# Side-chain replacements in a minibinder against an Eggerthellaceae thioesterase domain

The target was a thioesterase domain-containing protein from Eggerthellaceae.

Target sequence: MLDPLVLDFCKSDVADIGGLERSEFICAEEGRFEMRAYPGPDSANNIGTVHGGFLLALADMAGTGVADTYGFQNTTMSLTANFLRPGLVDDEYFEVVGTVVHKGRRSVVSDVEIARPDGKILVKATCTVALFETRIGEA

Starting binder sequence: SVDEKILKILEKYRDKLNPALFEAARRLLKKLARISSYSDEELEALVKLVVEIHRKAYERYKDD

Predicted structure:
């Protein structure tokens, strides 16, 4: 039986993670995708640091972004992330960079790094994205 | 309103949190107050708890 306050905190975990909508595209080229994210207070977890889910969503965006550069419809197969440093809600921005590791006929594997403005790394992730035969823009 | 009560109590700790962290604490407290009803005494204790948790995490990592 859970303590009532513990249960309240559990219930609060089922909540929106805000701030992703402020993110902006920076550039892309074949096999590389770059964006910036702007966390802020609505990205916070229960201890006031940037939610792991916020960072994980960025890693997925960059991984699928790299796959997009090859011109095929695609979807994430797997995403594995190491959270090396917490993000802070007053961090000005995060730099998010995806770089292809391997491009196959049916999949793209990418490394994603998320860093603070001072270059310290918050997340290193590996994203595997399935490529469909359908090209972007076609039925 | 409970939102007004939260803000009033939280203002006592304004000097312990930067503006972004203050707003993060406020958002969590409002969320908890929508989930459950807290007496005035419980709310005071909850605000103090959240402030200390946020302050400690920020202090631990701000200079990392």
């Amino acid at each position: 039986m859970l303590d009532p306050l513990v249960l309240d905190f559990c219930k609060s975990d089922v909540a929106d993670i805000g701030g992703l909508e402020r993110s902006e595209f920076i550039c892309a080229e074949e096999g590389r995708f770059e964006m910036r994210a702007y966390p802020g207070p609505d990205s916070a977890n229960n201890i006031g640091t940037v939610h792991g889910g916020f960072l994980l969503a960025l890693a997925d965006m960059a991984g699928t972004g790299v796959a997009d550069t090859y011109g095929f419809q695609n979807t994430t197969m797997s995403l594995t992330a190491n959270f090396l440093r917490p993000g802070l809600v007053d961090d000005e921005y995060f730099e998010v960079v995806g770089t292809v590791v391997h491009k196959g006929r049916r999949s793209v594997v990418s490394d994603v790094e998320i860093a603070r403005p001072d270059g310290k790394i918050l997340v290193k992730a590996t994203c595997t994205v399935a490529l469909f035969e359908t090209r972007i823009g076609e039925a | 309103s409970v939102d007004e009560k939260i803000l009033k109590i939280l203002e006592k700790y304004r000097d312990k949190l930067n503006p972004a962290l203050f707003e993060a604490a406020r958002r969590l407290l409002k969320k908890l107050a929508r989930i459950s009803s807290y007496s005035d005494e419980e709310l005071e204790a909850l605000v103090k708890l959240v402030v200390e948790i946020h302050r400690k995490a920020y202090e631990r990592y701000k200079d990392d």

All structures and binding effects here are model predictions, and experiments might show otherwise.

## Contacts along the second and third helices

The first candidate was Lys31Tyr + Ile35Val. In the binder's second helix, Lys31 lay against target Ala15, and Ile35 against target Asp8, Lys11 and Ser12. Once both replacements were made, the binder was predicted to grip about as tightly as the starting design, which remained the working design. Tyr31 hydrogen-bonded to the target backbone at Lys11 and Val14, while the shorter Val35 reached only target Lys11. Gains and losses may have cancelled.

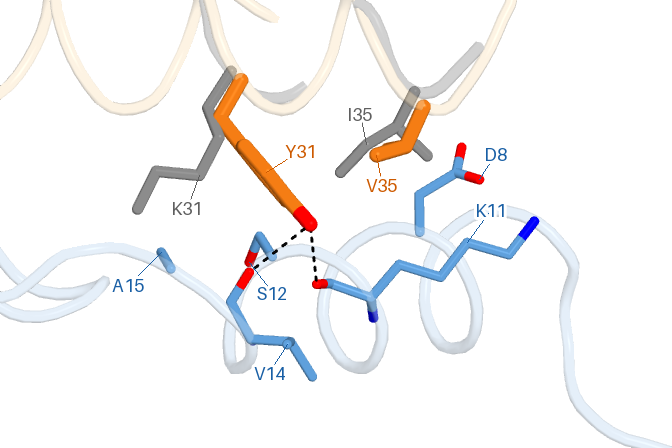
Lys31Tyr + Ile35Val near target Lys11, Ser12 and Ala15, with old side chains gray, new ones orange and target residues blue. Dashes in these pictures mark polar contacts in a single prediction; the text counts only contacts that most of the models share.

In Asn18Tyr + Arg27Leu, the original Asn18 hydrogen-bonded to target Asp90, and Arg27 rested on target Pro41 and Asp42. Bearing these replacements, the binder was expected to bind less strongly. Tyr18 found no lasting partner, and Leu27 touched only Pro41. Losing the bond to Asp90 was a plausible cost, though either replacement could have been responsible.

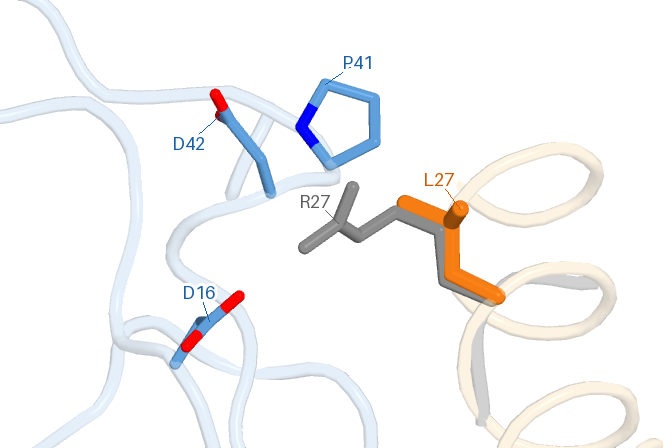
Arg27Leu near target Pro41 and Asp42.

Ile53Thr + His54Phe altered the third helix. Both original residues touched target Ile47, and His54 also hydrogen-bonded to the target backbone at Asn46 and Gly48. Introduced into the binder, the pair improved the predicted affinity and gave the new working design. Thr53 still met Ile47, and Phe54 lay across the loop from Asn46 to Gly48. A broad nonpolar ring may have suited this surface well enough to outweigh the lost hydrogen bonds.

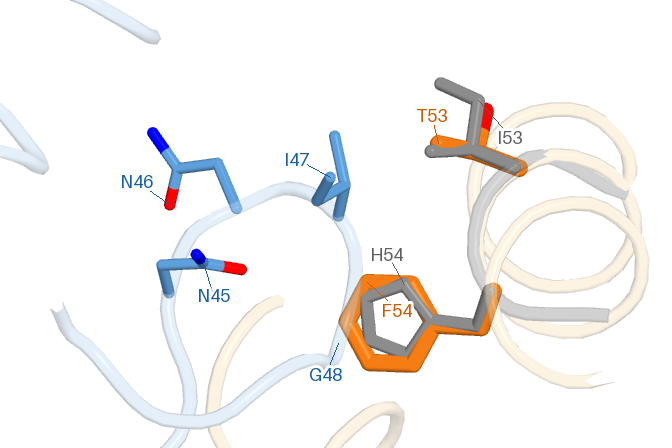
Ile53Thr + His54Phe at target Asn46, Ile47 and Gly48.

## The surfaces around target Asp8, Phe9 and Pro41

Arg27Glu + Tyr38Asn + Leu46Met changed Arg27, beside target Pro41 and Asp42; Tyr38, hydrogen-bonded to target Asp8; and binder Leu46, against target Phe9. With these replacements, the binder was expected to bind far less tightly. None of the new side chains held a consistent contact. Glu27 would also have brought negative charge near Asp42, but the loss could not be assigned to one site.

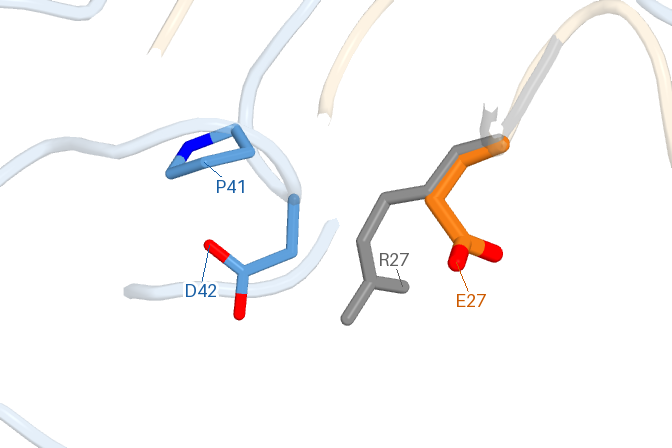
Arg27Glu near target Pro41 and Asp42.

Glu23Tyr + Ser36Arg replaced Glu23, which lay against target Pro41, and Ser36, which only grazed target Asp8. In this variant, the modelled association was weaker than in the working design. Tyr23 stayed on Pro41 and Arg36 formed a salt bridge with Asp8, but binder Leu21 left target Gly48 and binder Phe54 left target Asn46. An exposed salt bridge, which competes with water, may not have repaid that lost packing.

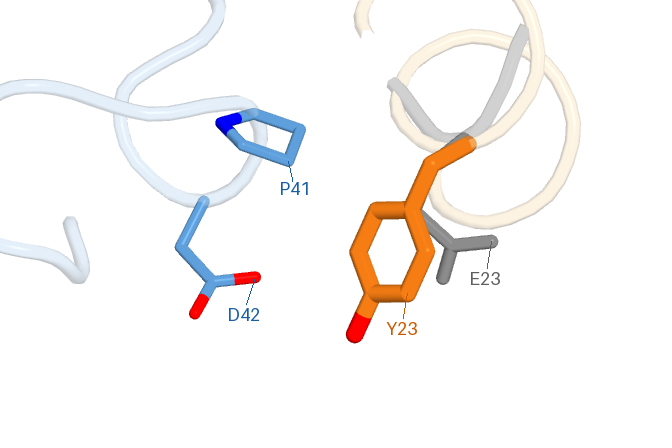
Glu23Tyr near target Pro41 and Asp42.

Leu28Phe + Leu32Pro concerned the middle of the second helix, where Leu28 touched target Asn46 and Leu32 covered target Asp8 and Phe9. Once they were replaced, the predicted grip was much looser. Phe28 reached target Phe9 and Ser12 as well as Asn46, but Pro32 made no sustained contact. Proline lacks the amide hydrogen that a helix needs, so distortion was a likely contributor.

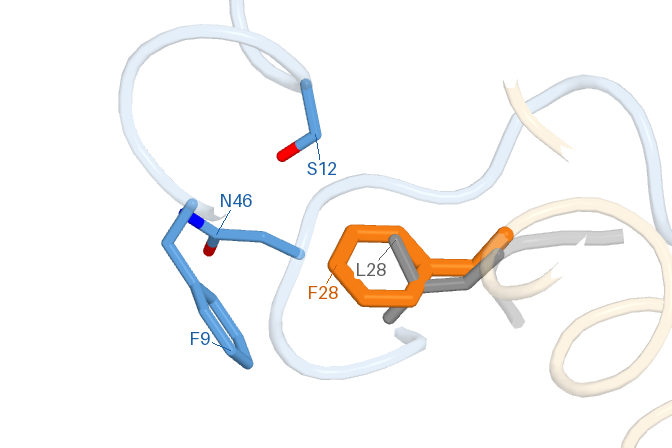
Leu28Phe among target Phe9, Ser12 and Asn46.

Ala20Gly + Leu32Met changed the same leucine together with Ala20, which sat against target Val89 and Asp90. Bearing this pair, the binder was predicted to bind less strongly. Met32 kept the contacts with target Asp8 and Phe9, whereas Gly20 merely brushed target Pro41 and Val89. Removing the methyl group probably cost both packing and helix stability, and the more flexible methionine may have added a penalty.

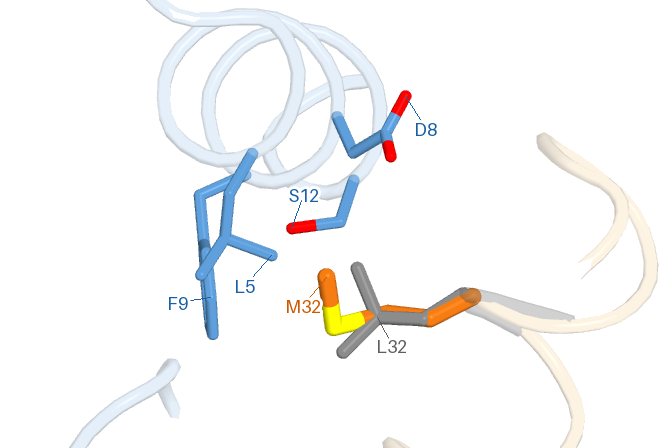
Leu32Met near target Asp8, Phe9 and Ser12.

## The Asn46 loop and the second helix

Leu21Asp + Phe54Leu involved Leu21, which touched target Gly48, and Phe54, which spanned target Asn46 to Gly48. Introduced together, the replacements severely compromised the predicted affinity. The binder could not be placed reliably on the target, so no new contacts could be read. A charge at a formerly nonpolar site and the loss of the ring were both plausible causes.

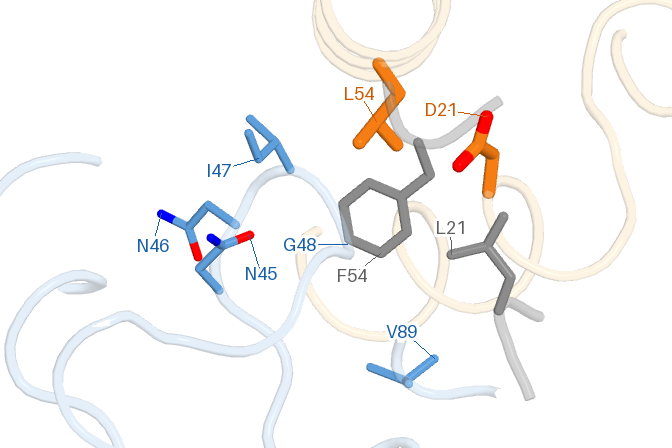
Leu21Asp + Phe54Leu with target Asn46, Ile47, Gly48 and Val89.

Arg27Lys + Leu32Ile + Tyr38Gln changed the residues that met target Pro41 and Asp42, covered target Asp8 and Phe9, and hydrogen-bonded to Asp8, respectively. With these replacements, the binder was expected to bind less tightly. Lys27 made a salt bridge with Asp42 and a hydrogen bond to its backbone, but Ile32 retained only Phe9 and Gln38 had no regular partner. The losses around Asp8 may have outweighed the gain, even though binder Ser36 now bonded to it.

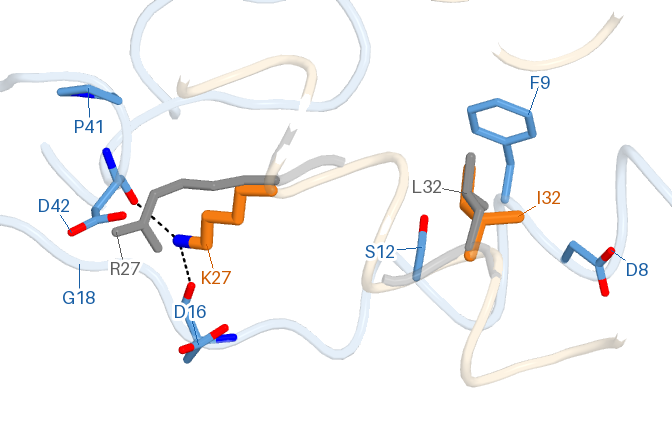
Arg27Lys + Leu32Ile near target Asp8, Phe9, Pro41 and Asp42.

Arg27Ile + Leu28Gln paired a change beside target Pro41 and Asp42 with one at the leucine touching target Asn46. In this variant, the predicted association was stronger, and it became the working design. Ile27 lay against both Pro41 and Asp42, showing that contact there needed no positive charge. Gln28 hydrogen-bonded to Asn46, as leucine could not. A better chemical match at either position could have explained the gain.

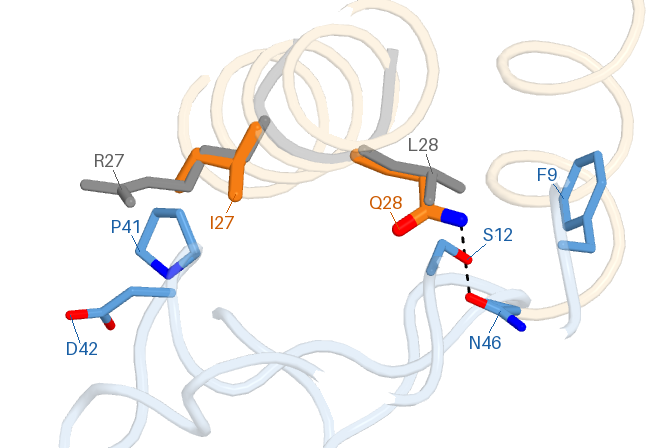
Arg27Ile + Leu28Gln near target Pro41, Asp42 and Asn46.

## The binder's C-terminus and the two contact helices

In Ile35Val + Tyr61Phe + Asp64Thr, the original Ile35 touched target Asp8, Lys11 and Ser12, Tyr61 rested on target Pro86, and Asp64 made a backbone hydrogen bond with target Lys120. Once these replacements were made, the modelled grip was tighter, and all were carried into the working design. Val35 kept Asp8 and Lys11, Phe61 stayed on Pro86, and Thr64 added a backbone bond with target Arg116. Binder Leu32 reached target Ser12 and binder Leu49 reached target Phe9, although Gln28 lost its bond to target Asn46. The benefit may have come from a small resettling of the whole interface.

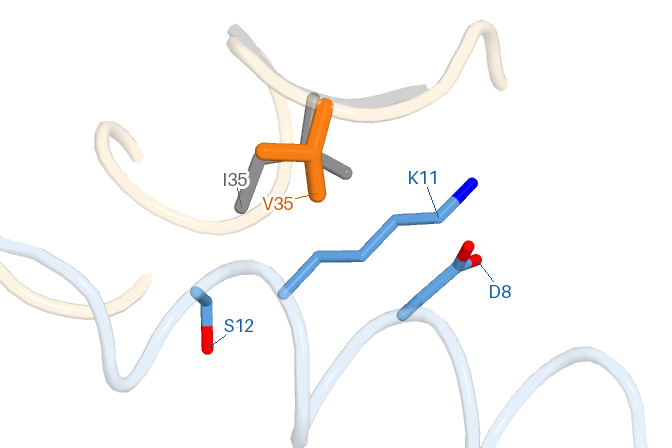
Ile35Val near target Asp8, Lys11 and Ser12.

Ala24Leu + Lys31Tyr + Phe54Leu altered the residues on target Pro41, Ala15 and the Asn46 loop, respectively. Bearing them, the binder was predicted to bind far less strongly. Leu24 extended to target Ala44 and Gly48, and Tyr31 bonded to the backbone of target Asp16, but Leu54 held only target Ile47. Reduced coverage of the loop, perhaps with crowding at position 24, was a likely explanation, especially as Tyr31 had appeared earlier without a net loss.

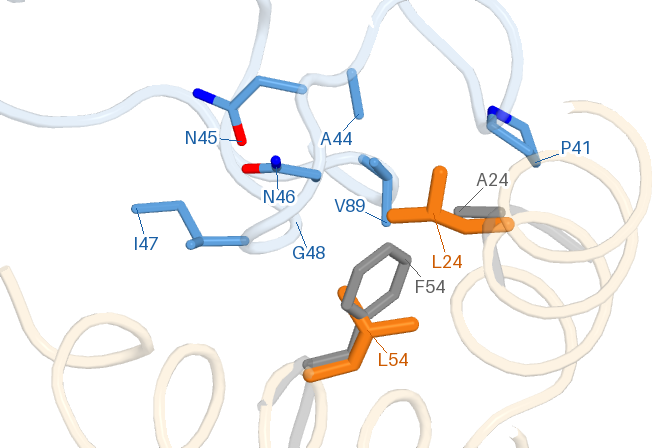
Ala24Leu + Phe54Leu near target Pro41, Ala44 and Ile47.

Glu23Val + Val35Asp changed Glu23, against target Pro41, and Val35, against target Asp8 and Lys11. Introduced into the binder, the pair lowered the computed affinity. Val23 still touched Pro41, but Asp35 hardly reached Lys11 and formed no salt bridge. This site seemed to prefer nonpolar packing to a carboxylate near Asp8, although valine's modest helix propensity at position 23 could also have mattered.

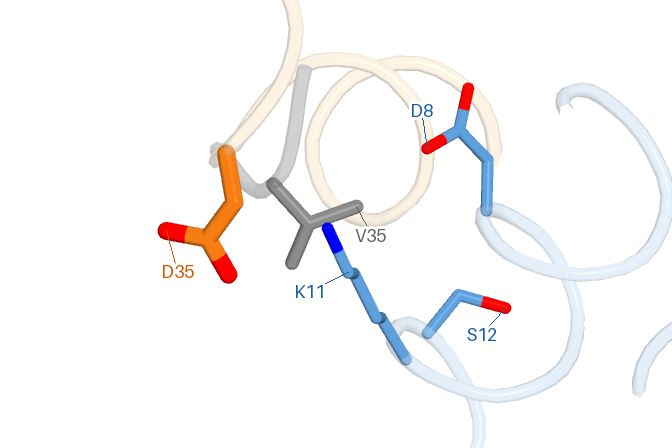
Val35Asp near target Asp8 and Lys11.

Glu23Leu + Ala24Asp + Thr64Tyr replaced Glu23 and Ala24, both on target Pro41, and Thr64, whose backbone bonded with target Arg116 and Lys120. With these replacements, the binder was expected to bind much less tightly. Leu23 kept its contact. Asp24 hydrogen-bonded to the backbone of target Asp42 but brought like charges together, and Tyr64 only skimmed the target. Repulsion and the lost terminal bonds probably both contributed.

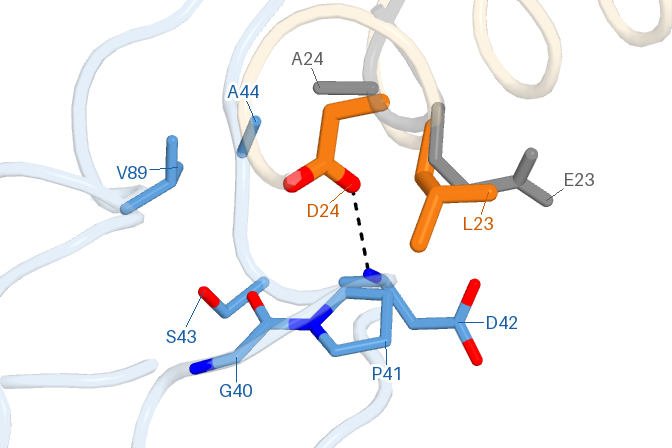
Glu23Leu + Ala24Asp near target Pro41, Asp42 and Ala44.

Thr53Ile + Thr64Asp restored the starting residues at the positions touching target Ile47 and bonding with target Arg116 and Lys120. In this variant, the predicted association was about as strong as in the working design, which was retained. Ile53 still met Ile47, and Asp64 touched target Arg85 and kept the backbone bond with Lys120. Unless the effects cancelled, neither threonine was essential, which pointed to Phe54 as the likelier source of the gain from Ile53Thr + His54Phe.

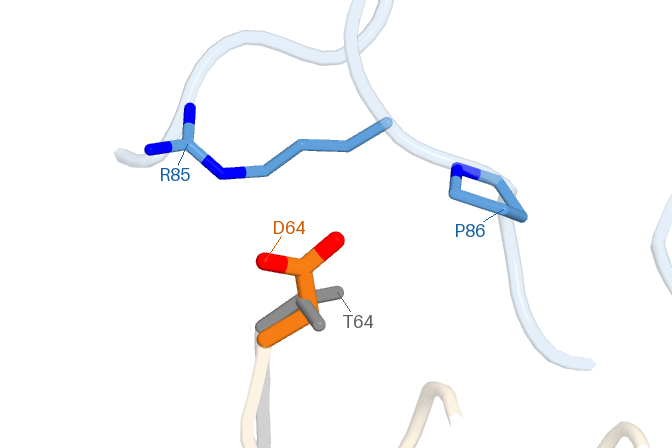
Thr64Asp near target Arg85 and Pro86.

## Side chains around target Pro41, Asn46 and Ile47

In Gln28Met + Ala57Gly, the original Gln28 now hydrogen-bonded to target Ser12 and touched target Asn46, while Ala57 lay at the fringe of target Ile47 and Thr49. Once both were replaced, the predicted grip was far looser. Met28 touched target Phe9 and Asn46 but lost the hydrogen bond, and Gly57 remained marginal. The missing polar partner and a helix weakened by glycine were both possible causes.

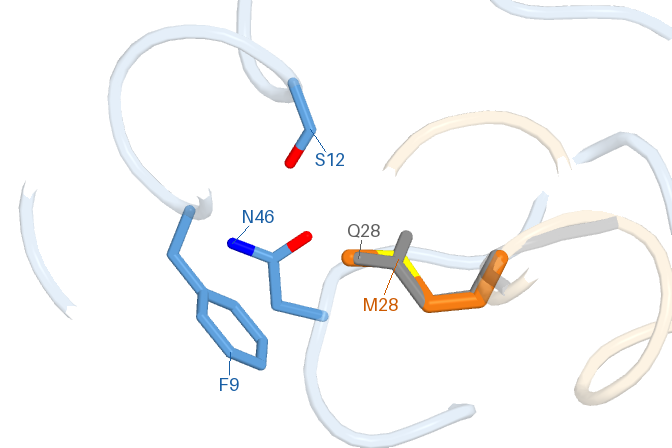
Gln28Met among target Phe9, Ser12 and Asn46.

Ala24Asn + Thr53Arg enlarged Ala24, on target Pro41, and Thr53, on target Ile47. Bearing these replacements, the binder was expected to bind much less strongly. Asn24 still touched Pro41 without gaining a hydrogen bond, and Arg53 left Ile47 for target Phe9. Both bulkier polar groups may have been poorly suited to their nonpolar neighbors.

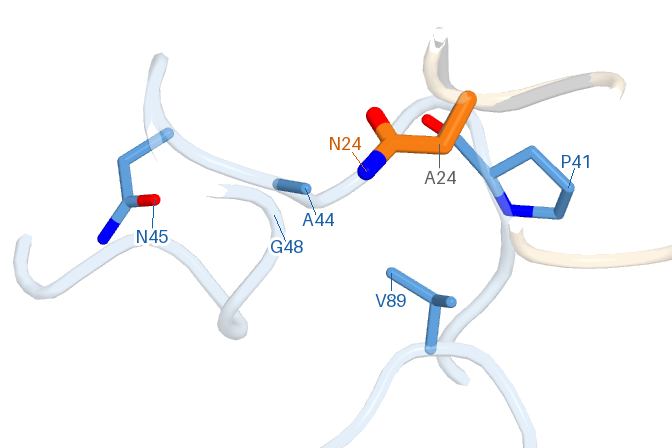
Ala24Asn near target Pro41, Ala44 and Gly48.

Glu23Lys + Ala24Gly + Phe54Tyr changed Glu23 and Ala24 at target Pro41, and Phe54 on the target's Asn46 loop. Introduced together, they greatly reduced the predicted affinity. Lys23 stayed on Pro41, but Gly24 scarcely reached it. Tyr54 hydrogen-bonded to the backbone of target Asn45 and kept Ile47 and Gly48, while losing Asn46. Glycine probably left a gap and loosened the helix, and the added hydroxyl may have shifted the ring.

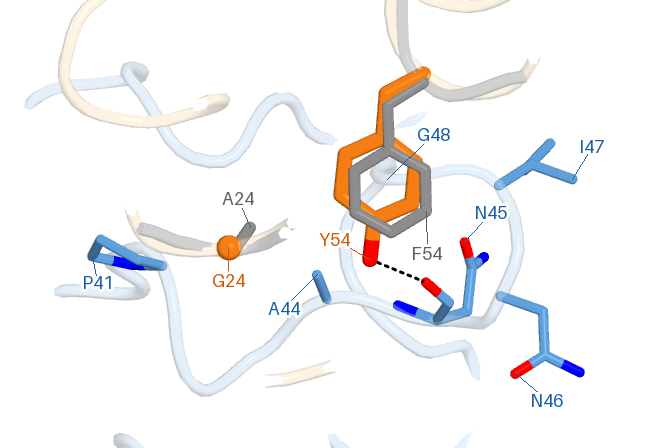
Ala24Gly + Phe54Tyr near target Pro41, Asn45 and Ile47.

## What the target favors

The best design carried Arg27Ile + Leu28Gln + Ile35Val + Ile53Thr + His54Phe + Tyr61Phe + Asp64Thr. It was predicted to bind far better than the starting design, with a confidently modelled interface.

Final binder sequence: SVDEKILKILEKYRDKLNPALFEAARIQLKKLARVSSYSDEELEALVKLVVETFRKAYERFKDT

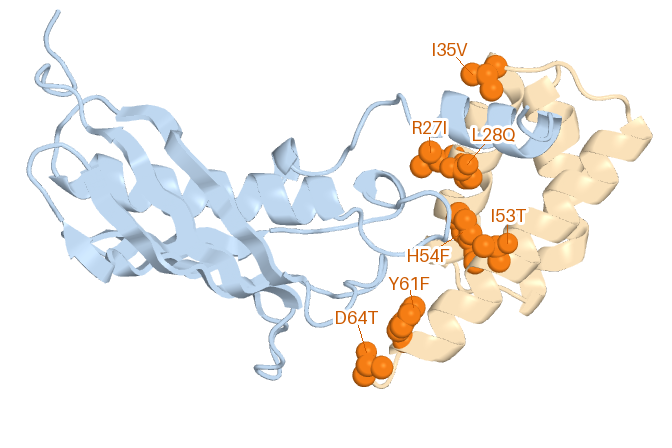
The final complex, with the target pale blue, the binder pale orange and side chains that differ from the start shown as orange spheres.

Because replacements always came in groups, preferences at single positions remained inferences. The predictions favored phenylalanine at binder position 54, across target Asn46 to Gly48, and alanine at 24, against target Pro41. Every candidate that replaced Phe54 or Ala24 fared much worse. They also favored isoleucine at 27, beside target Pro41 and Asp42, and a hydrogen-bonding glutamine at 28, between target Ser12 and Asn46.

Around target Asp8, Phe9 and Lys11, the favored arrangement was leucine at binder positions 32, 46 and 49, a branched nonpolar residue at 35, and Tyr38 bonded to Asp8. Binder Asn18 and Tyr58 hydrogen-bonded to target Asp90, with Ala20 alongside, and an aromatic ring at 61 covered target Pro86. Position 53 accepted threonine or isoleucine, and position 64 threonine or aspartate.

The predictions argued against glycine or proline within the helices, acidic side chains near target Asp8 or Asp42, and giving up close packing for a new salt bridge or hydrogen bond.